The target is a DUF7660 domain-containing protein from a Chitinophagaceae bacterium, possibly one domain of the full protein.

Target sequence: MQFPDTNNINSRESFIEFIELLHADLNQNKEKWENSTLETFLETLAQYAKDIQGYYDYSTPGINADTPSWKVFADMLIGASVYE

Starting antibody Fv: VH: EVQLQESGPSLVKPSQTLSLTCSVTGDSRARNFLSWIRKFPGNKLEYMGYIWLRESTFYHPSLKSRISITRDTSKNQHYLQLSSVTTEDTATYYCANLIHDYWGEGTLVTVSA VL: DIVLTQSPATLSVTPGDSVSLSCRASQSNDYVFHWYQQKSHESPRLLIKYASELESGIPSRFSGSGSGTDFTLSINSVETEDFGMYFCQQGYENLLTFGGGTKLEIK

The two are predicted to dock like this:
Amino acid sequence: MQFPDTNNINSRESFIEFIELLHADLNQNKEKWENSTLETFLETLAQYAKDIQGYYDYSTPGINADTPSWKVFADMLIGASVYE
Amino acid sequence: EVQLQESGPSLVKPSQTLSLTCSVTGDSRARNFLSWIRKFPGNKLEYMGYIWLRESTFYHPSLKSRISITRDTSKNQHYLQLSSVTTEDTATYYCANLIHDYWGEGTLVTVSA
Amino acid sequence: DIVLTQSPATLSVTPGDSVSLSCRASQSNDYVFHWYQQKSHESPRLLIKYASELESGIPSRFSGSGSGTDFTLSINSVETEDFGMYFCQQGYENLLTFGGGTKLEIK
Repeated sequence: MQFPDTNNINSRESFIEFIELLHADLNQNKEKWENSTLETFLETLAQYAKDIQGYYDYSTPGINADTPSWKVFADMLIGASVYE
Repeated sequence: EVQLQESGPSLVKPSQTLSLTCSVTGDSRARNFLSWIRKFPGNKLEYMGYIWLRESTFYHPSLKSRISITRDTSKNQHYLQLSSVTTEDTATYYCANLIHDYWGEGTLVTVSA
Repeated sequence: DIVLTQSPATLSVTPGDSVSLSCRASQSNDYVFHWYQQKSHESPRLLIKYASELESGIPSRFSGSGSGTDFTLSINSVETEDFGMYFCQQGYENLLTFGGGTKLEIK
């Protein structure tokens, strides 16, 4: 399943739509999720949140993960599904 | 510890496709973010691109028409393909995870007739 | 395009000297600005991130400063293990660019 460009996730409404897509992806593509249980997902979410600034530094320099936004939250959730 | 190792041919003829493999062992996080960097004769470094979670890629604009970065997570391998090479593509090629500062040893590729 | 101009190209010093290496960027961005070291026959190693933040495990004799377009790597009392190439790196608008490098060599 293809997720929208997270630069377009900039409101509560668009974030809700994103979460619905993420839920559908879990249901349709569970075998591609490295972290498909609540325990592993939450553990990885914390770990990816620690590392996400590194991703921004060379993918989208200028994004500061310490400044909360709908985009950053969505990026963390996408990463938590597959990050190890 | 994490180890990254580049492999592939050391000599490629002009107009052919350069194909390299990066094998990742140790910490599995290194396989999530992998970049390719090359160092030209004269010590100039060029960032070529990366592969990211869910197979998202970025390619340096000057290479975008010729470069492909892919991976096989079941083998913990990442692949660089650079098509239509010329002698200007002669360089040492590195795979790296720049988030955690893990680098391969580099492999010299010479493009020569 | 981003251009990073490092100077001098070569710096010859005696161990114990203190030195400064310069990097000038064509575009102002002091968020993603890093310094790397590459010794002979080794892979690059991160020294300084975000212009001035010392990476874990790097000796305190290394420091970074600068903002905007002018950045400096300083080494207090160069040790024999410090000889090699030094590269600055800047991220700007999805592009990562390296400088041309400064070779630090023994006099």

The site is largely helical, running from Q47 to S59 and taking in I78, G79 and V82, with P61, Y83 and E84 in loops. Heavy and light chain residues carry H: and L: and are numbered sequentially along each chain; target residues have no prefix. All structures and changes in binding come from computation, not experiment. Each design is compared with the parent sequence, the best one so far.

## Design 1

It would seem from the prediction that H:R29H, H:R54Y, L:Y50E and L:L96K together leave affinity much lower. No reliable bound arrangement emerges, so blame cannot be assigned. In the parent, H:R54 pairs with D25, L:Y50 hydrogen-bonds to D57 and L:L96 rests against Y58. A glutamate beside acidic D57 and a lysine in place of a nonpolar contact are both plausible liabilities.

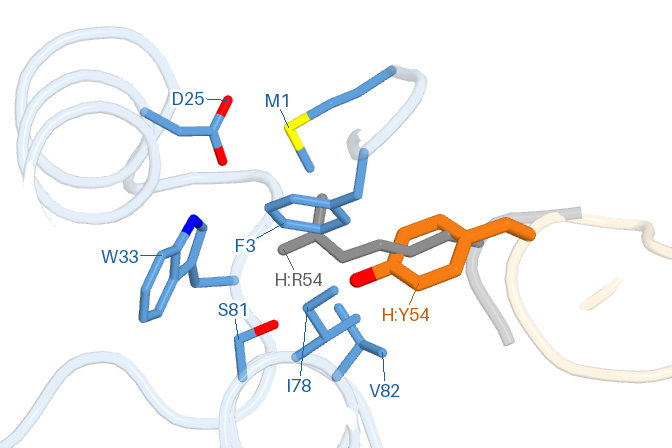
H:R54Y near target F3, D25, S81 and V82, with the old side chain gray, the new one orange and target residues blue. Throughout, dashed lines are the polar contacts of just the one model drawn; the text goes by what most predictions agree on, which may be fewer bonds.

## Design 2

Computed against the parent sequence, H:F33W with H:I99L is flat for binding. The larger ring at H:33 extends from Y55 to G54 and Y58, while the CDR-H3 leucine leaves Y55 and Y58 for D51, keeping G54. One may cover what the other vacates.

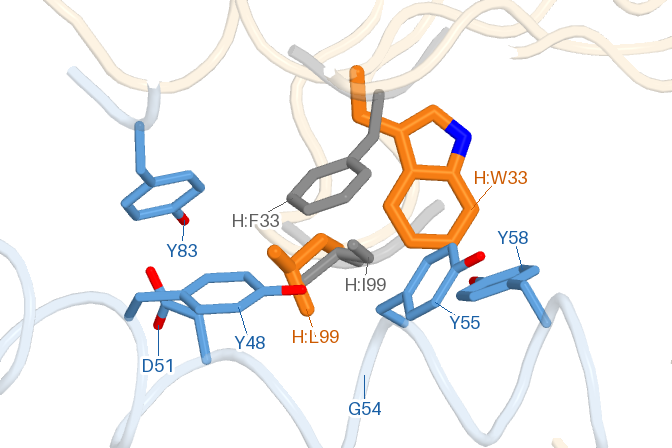
H:I99L and H:F33W with target D51, G54, Y55 and Y58.

## Design 3

The H:R29K variant matches the parent in predicted affinity. This CDR-H1 arginine only grazes D51, Y83 and E84, and the lysine settles against Q47 without apparent benefit.

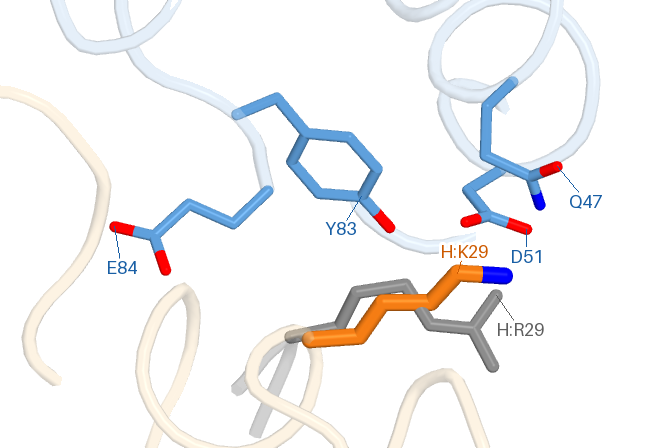
H:R29K with target Q47, D51, Y83 and E84.

## Design 4

For H:S35W with H:Y50M, the model gives essentially unaltered binding. Tryptophan reaches Y58, where serine had no stable contact, but methionine gives up the CDR-H2 tyrosine's packing on Y55 and S59. H:F33 also loses Y55 and H:I99 loses Y58, so gains and losses may cancel.

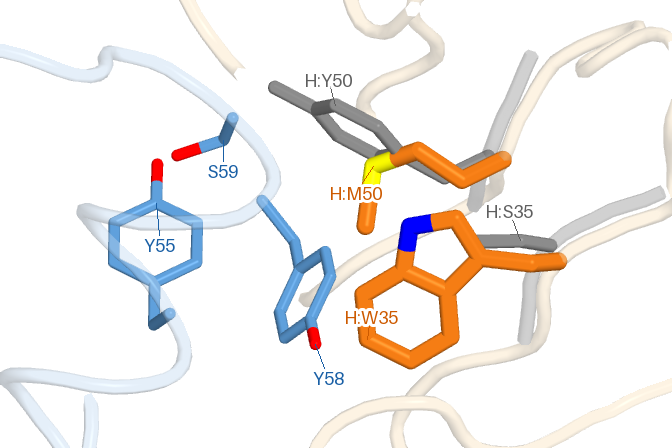
H:Y50M and H:S35W with target Y55, Y58 and S59.

## Design 5

H:W52D appears to leave predicted affinity where it was. The CDR-H2 tryptophan lies against Y48 and Y55; aspartate keeps only Y55 but hydrogen-bonds to it. Nearby, H:R54 trades its D25 salt bridge for contact with I78. Neither the large ring nor that ion pair seems essential.

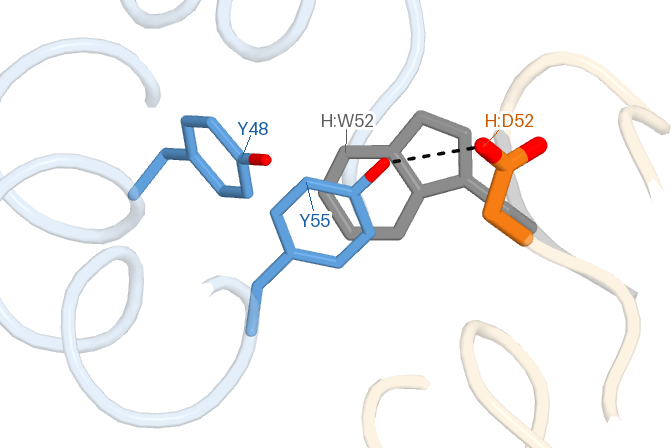
H:W52D with target Y48 and Y55.

## Design 6

The computed effect of H:W52Y with L:Y92M is neutral. Tyrosine preserves the packing on Y48 and Y55 and adds a hydrogen bond to Y48, with no evident return. Either residue at L:92 merely brushes P61.

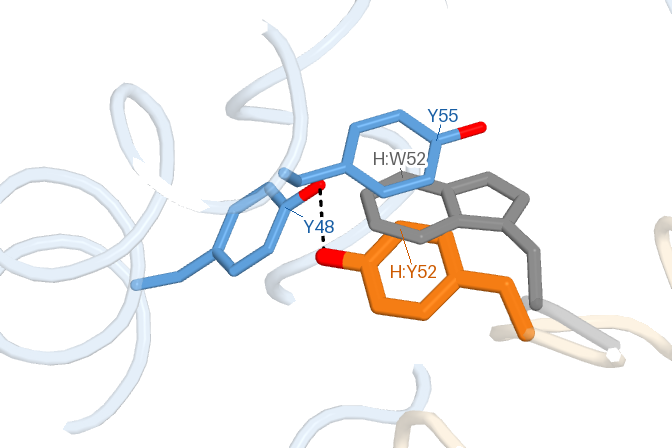
H:W52Y with target Y48 and Y55.

## Design 7

With H:S28H, modelled affinity is level with the parent. Serine touches and hydrogen-bonds to E84, and histidine does much the same, bonding to its backbone.

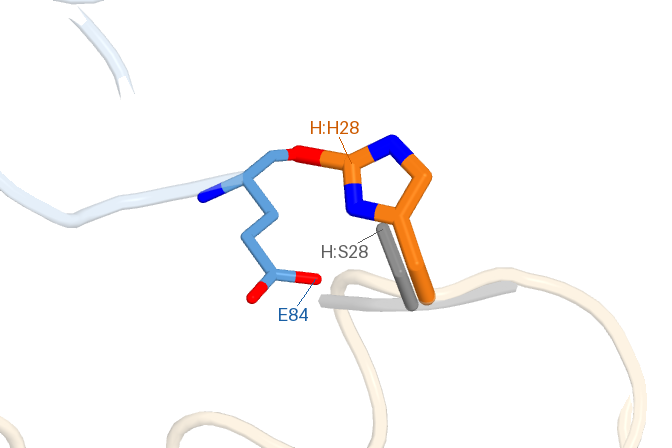
H:S28H with target E84.

## Design 8

The model reports little change in binding for H:F33W with L:Y92V. Here tryptophan contacts only Y55, as phenylalanine does, and L:92 stays marginal to P61. Framework H:Y47 picks up Y58 without a discernible gain.

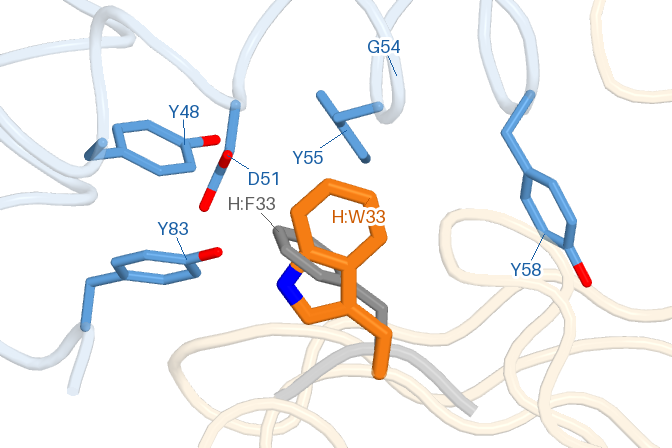
H:F33W with target Y55 and Y58.

## Design 9

L:V32L would seem to leave computed affinity unchanged. The CDR-L1 leucine keeps valine's contact with D57 but loses P61. Shifts elsewhere are mixed: H:N32 gains a hydrogen bond to the E84 backbone, while H:F33 leaves Y55.

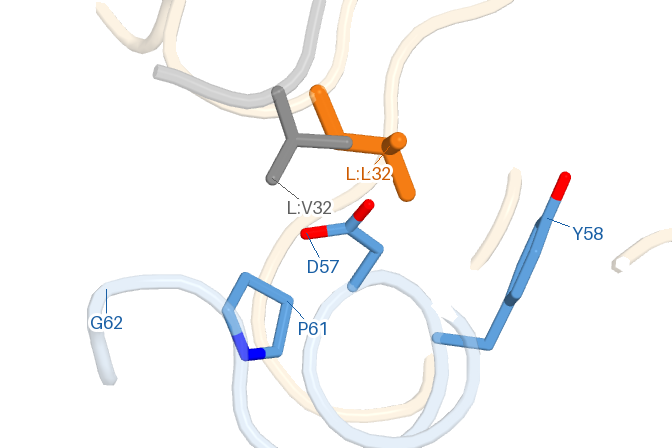
L:V32L with target D57 and P61.

## Design 10

Computed against the parent, H:L53F with L:G91N is strongly positive for binding. In CDR-H2, phenylalanine retains leucine's contacts with Y48, G79, V82 and Y83 and adds Y55, plausibly filling this tyrosine-rich patch better. In CDR-L3, asparagine hydrogen-bonds to the D57 backbone, where glycine only skimmed P61. H:N32 also bonds to the E84 backbone and H:H100 meets D51. The credit cannot be divided between the replacements, and both pass into the new parent sequence.

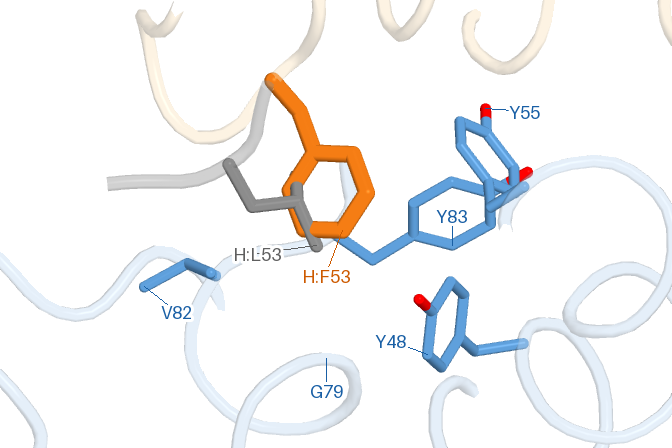
H:L53F with target Y48, Y55, G79, V82 and Y83.

## Design 11

The variant carrying H:F53L, H:R54Y, L:V32L and L:N94G has decreased predicted affinity and is set aside. Leucine at H:53 holds only Y48 and V82, and glycine at L:94 loosens the contact with P61. Either loss may outweigh the gains: H:Y54 hydrogen-bonds to S81 and the I78 backbone, and L:L32 reaches P61. The result fits a preference for H:F53 without isolating it.

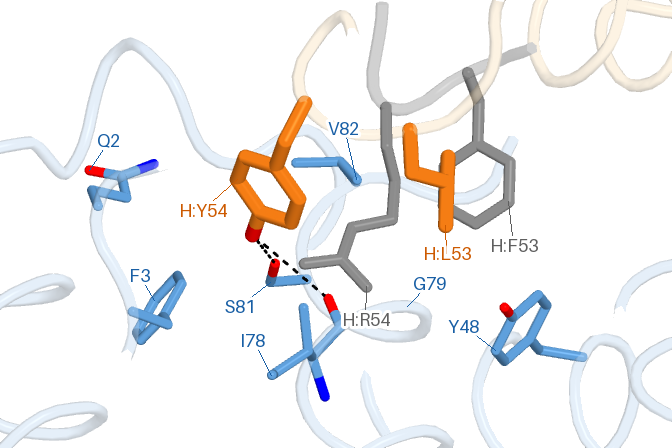
H:F53L and H:R54Y with target F3, Y48, I78, S81 and V82.

## Design 12

For H:I99L alone, the model gives impaired binding, so isoleucine stays. Leucine keeps G54 and Y58 but exchanges Y55 for D51, while H:F33 loses Y55 and H:H100 loses D51. Isoleucine's branching near the backbone probably suits this helix face better. In design 2, on the earlier parent, the accompanying tryptophan may have masked the cost.

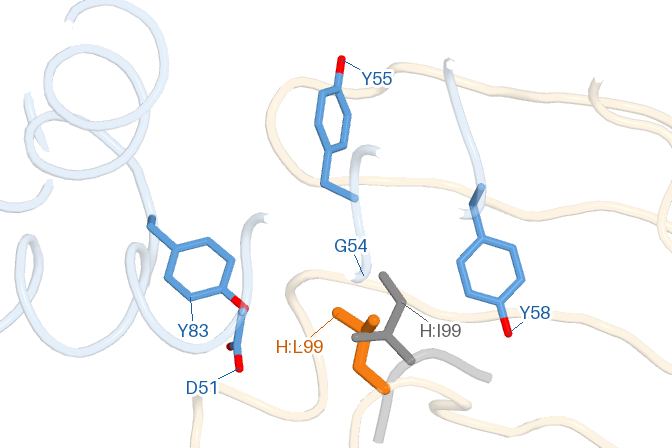
H:I99L with target D51, G54, Y55 and Y58.

## Design 13

It would seem that H:N32G leaves predicted affinity lower, and asparagine is retained. It lies against Y83 and E84 and hydrogen-bonds to the E84 backbone, whereas glycine scarcely reaches E84. The lost side chain and a more flexible CDR-H1 are likely costs, which new H:W52 contacts with Y48 and Y83 do not offset.

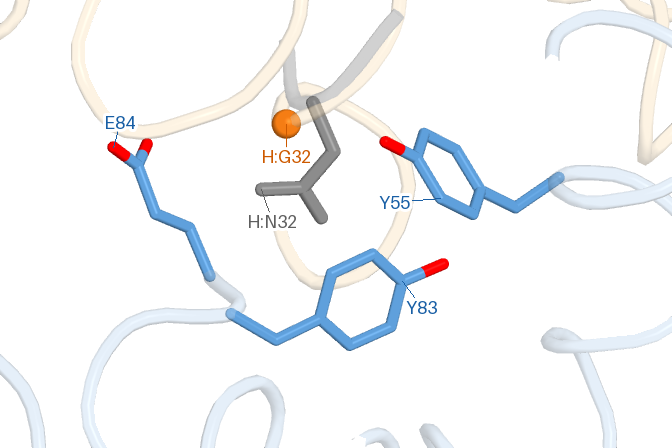
H:N32G with target Y55, Y83 and E84.

## Design 14

The computed outcome of L:L96V is positive for binding, and it joins the parent sequence. Both side chains sit against Y58, but with valine present, L:Q89 gains a hydrogen bond to that tyrosine. The shorter side chain may let Y58 settle closer to its polar partner.

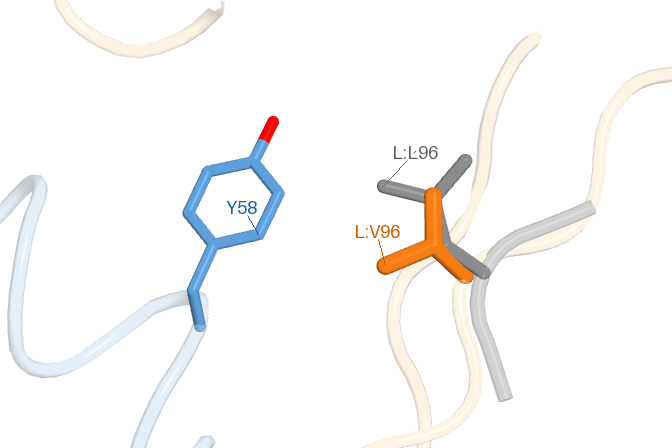
L:L96V with target Y58.

## Design 15

With H:W52N, H:R54L, L:V32L and L:Y92G, predicted affinity increases over the parent, and all four are kept. Asparagine at H:52 nearly lets go of Y55. H:L54 keeps I78 but forfeits the salt bridge that arginine makes with D75 in this parent. L:L32 adds P61 to its D57 contact, and L:92 remains peripheral. A nonpolar partner may suit I78, but the contacts do not clearly explain the gain, and no replacement can claim it alone.

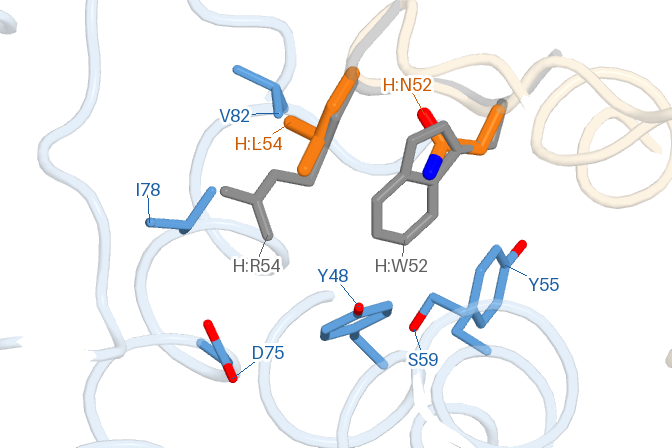
H:R54L and H:W52N with target Y55, D75, I78 and V82.

## What the target asks of a binder

Design 15 is the best overall, with a confidently modelled interface and predicted binding far better than the start. It carries H:W52N, H:L53F, H:R54L, L:V32L, L:G91N, L:Y92G and L:L96V.

Final sequence: VH: EVQLQESGPSLVKPSQTLSLTCSVTGDSRARNFLSWIRKFPGNKLEYMGYINFLESTFYHPSLKSRISITRDTSKNQHYLQLSSVTTEDTATYYCANLIHDYWGEGTLVTVSA VL: DIVLTQSPATLSVTPGDSVSLSCRASQSNDYLFHWYQQKSHESPRLLIKYASELESGIPSRFSGSGSGTDFTLSINSVETEDFGMYFCQQNGENLVTFGGGTKLEIK

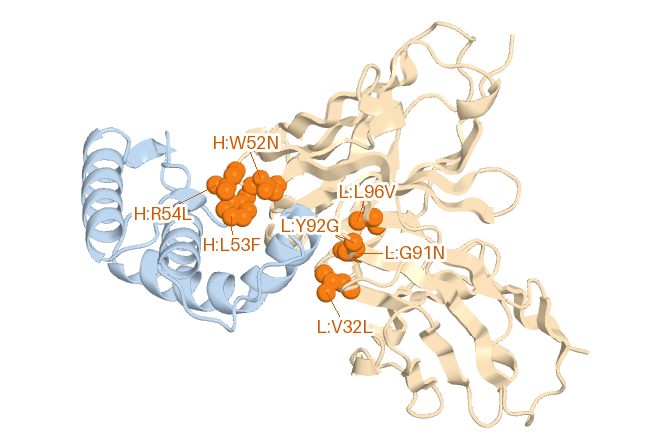
The whole final complex, with the target pale blue, the binder pale orange and side chains that differ from the start as orange spheres.

The predictions favor enclosing Y58 between the two chains, with aromatic and aliphatic side chains around its ring and L:Q89 as a hydrogen-bond partner. The clearest evidence, from single replacements, is for valine over leucine at L:96, isoleucine over leucine at H:99 against G54, Y55 and Y58, and asparagine over glycine at H:32 beside Y83 and E84.

With less certainty, they favor phenylalanine at H:53 across Y48, Y55, G79, V82 and Y83, and asparagine at L:91 for the D57 backbone. L:Y50 also hydrogen-bonds to D57, and H:R31 and H:R71 form salt bridges with E84, though none of these three is tested alone.

H:28, H:29, H:52 and L:92 tolerate the alternatives tried in designs that still dock, and a salt bridge from H:54 appears dispensable. Extra bulk at H:33 or H:35 brings no predicted gain in the combinations tried. The models argue against removing the H:32 side chain or drawing H:99 away from Y55 and, more tentatively, against an acid facing D57 or a charge at L:96 beside Y58.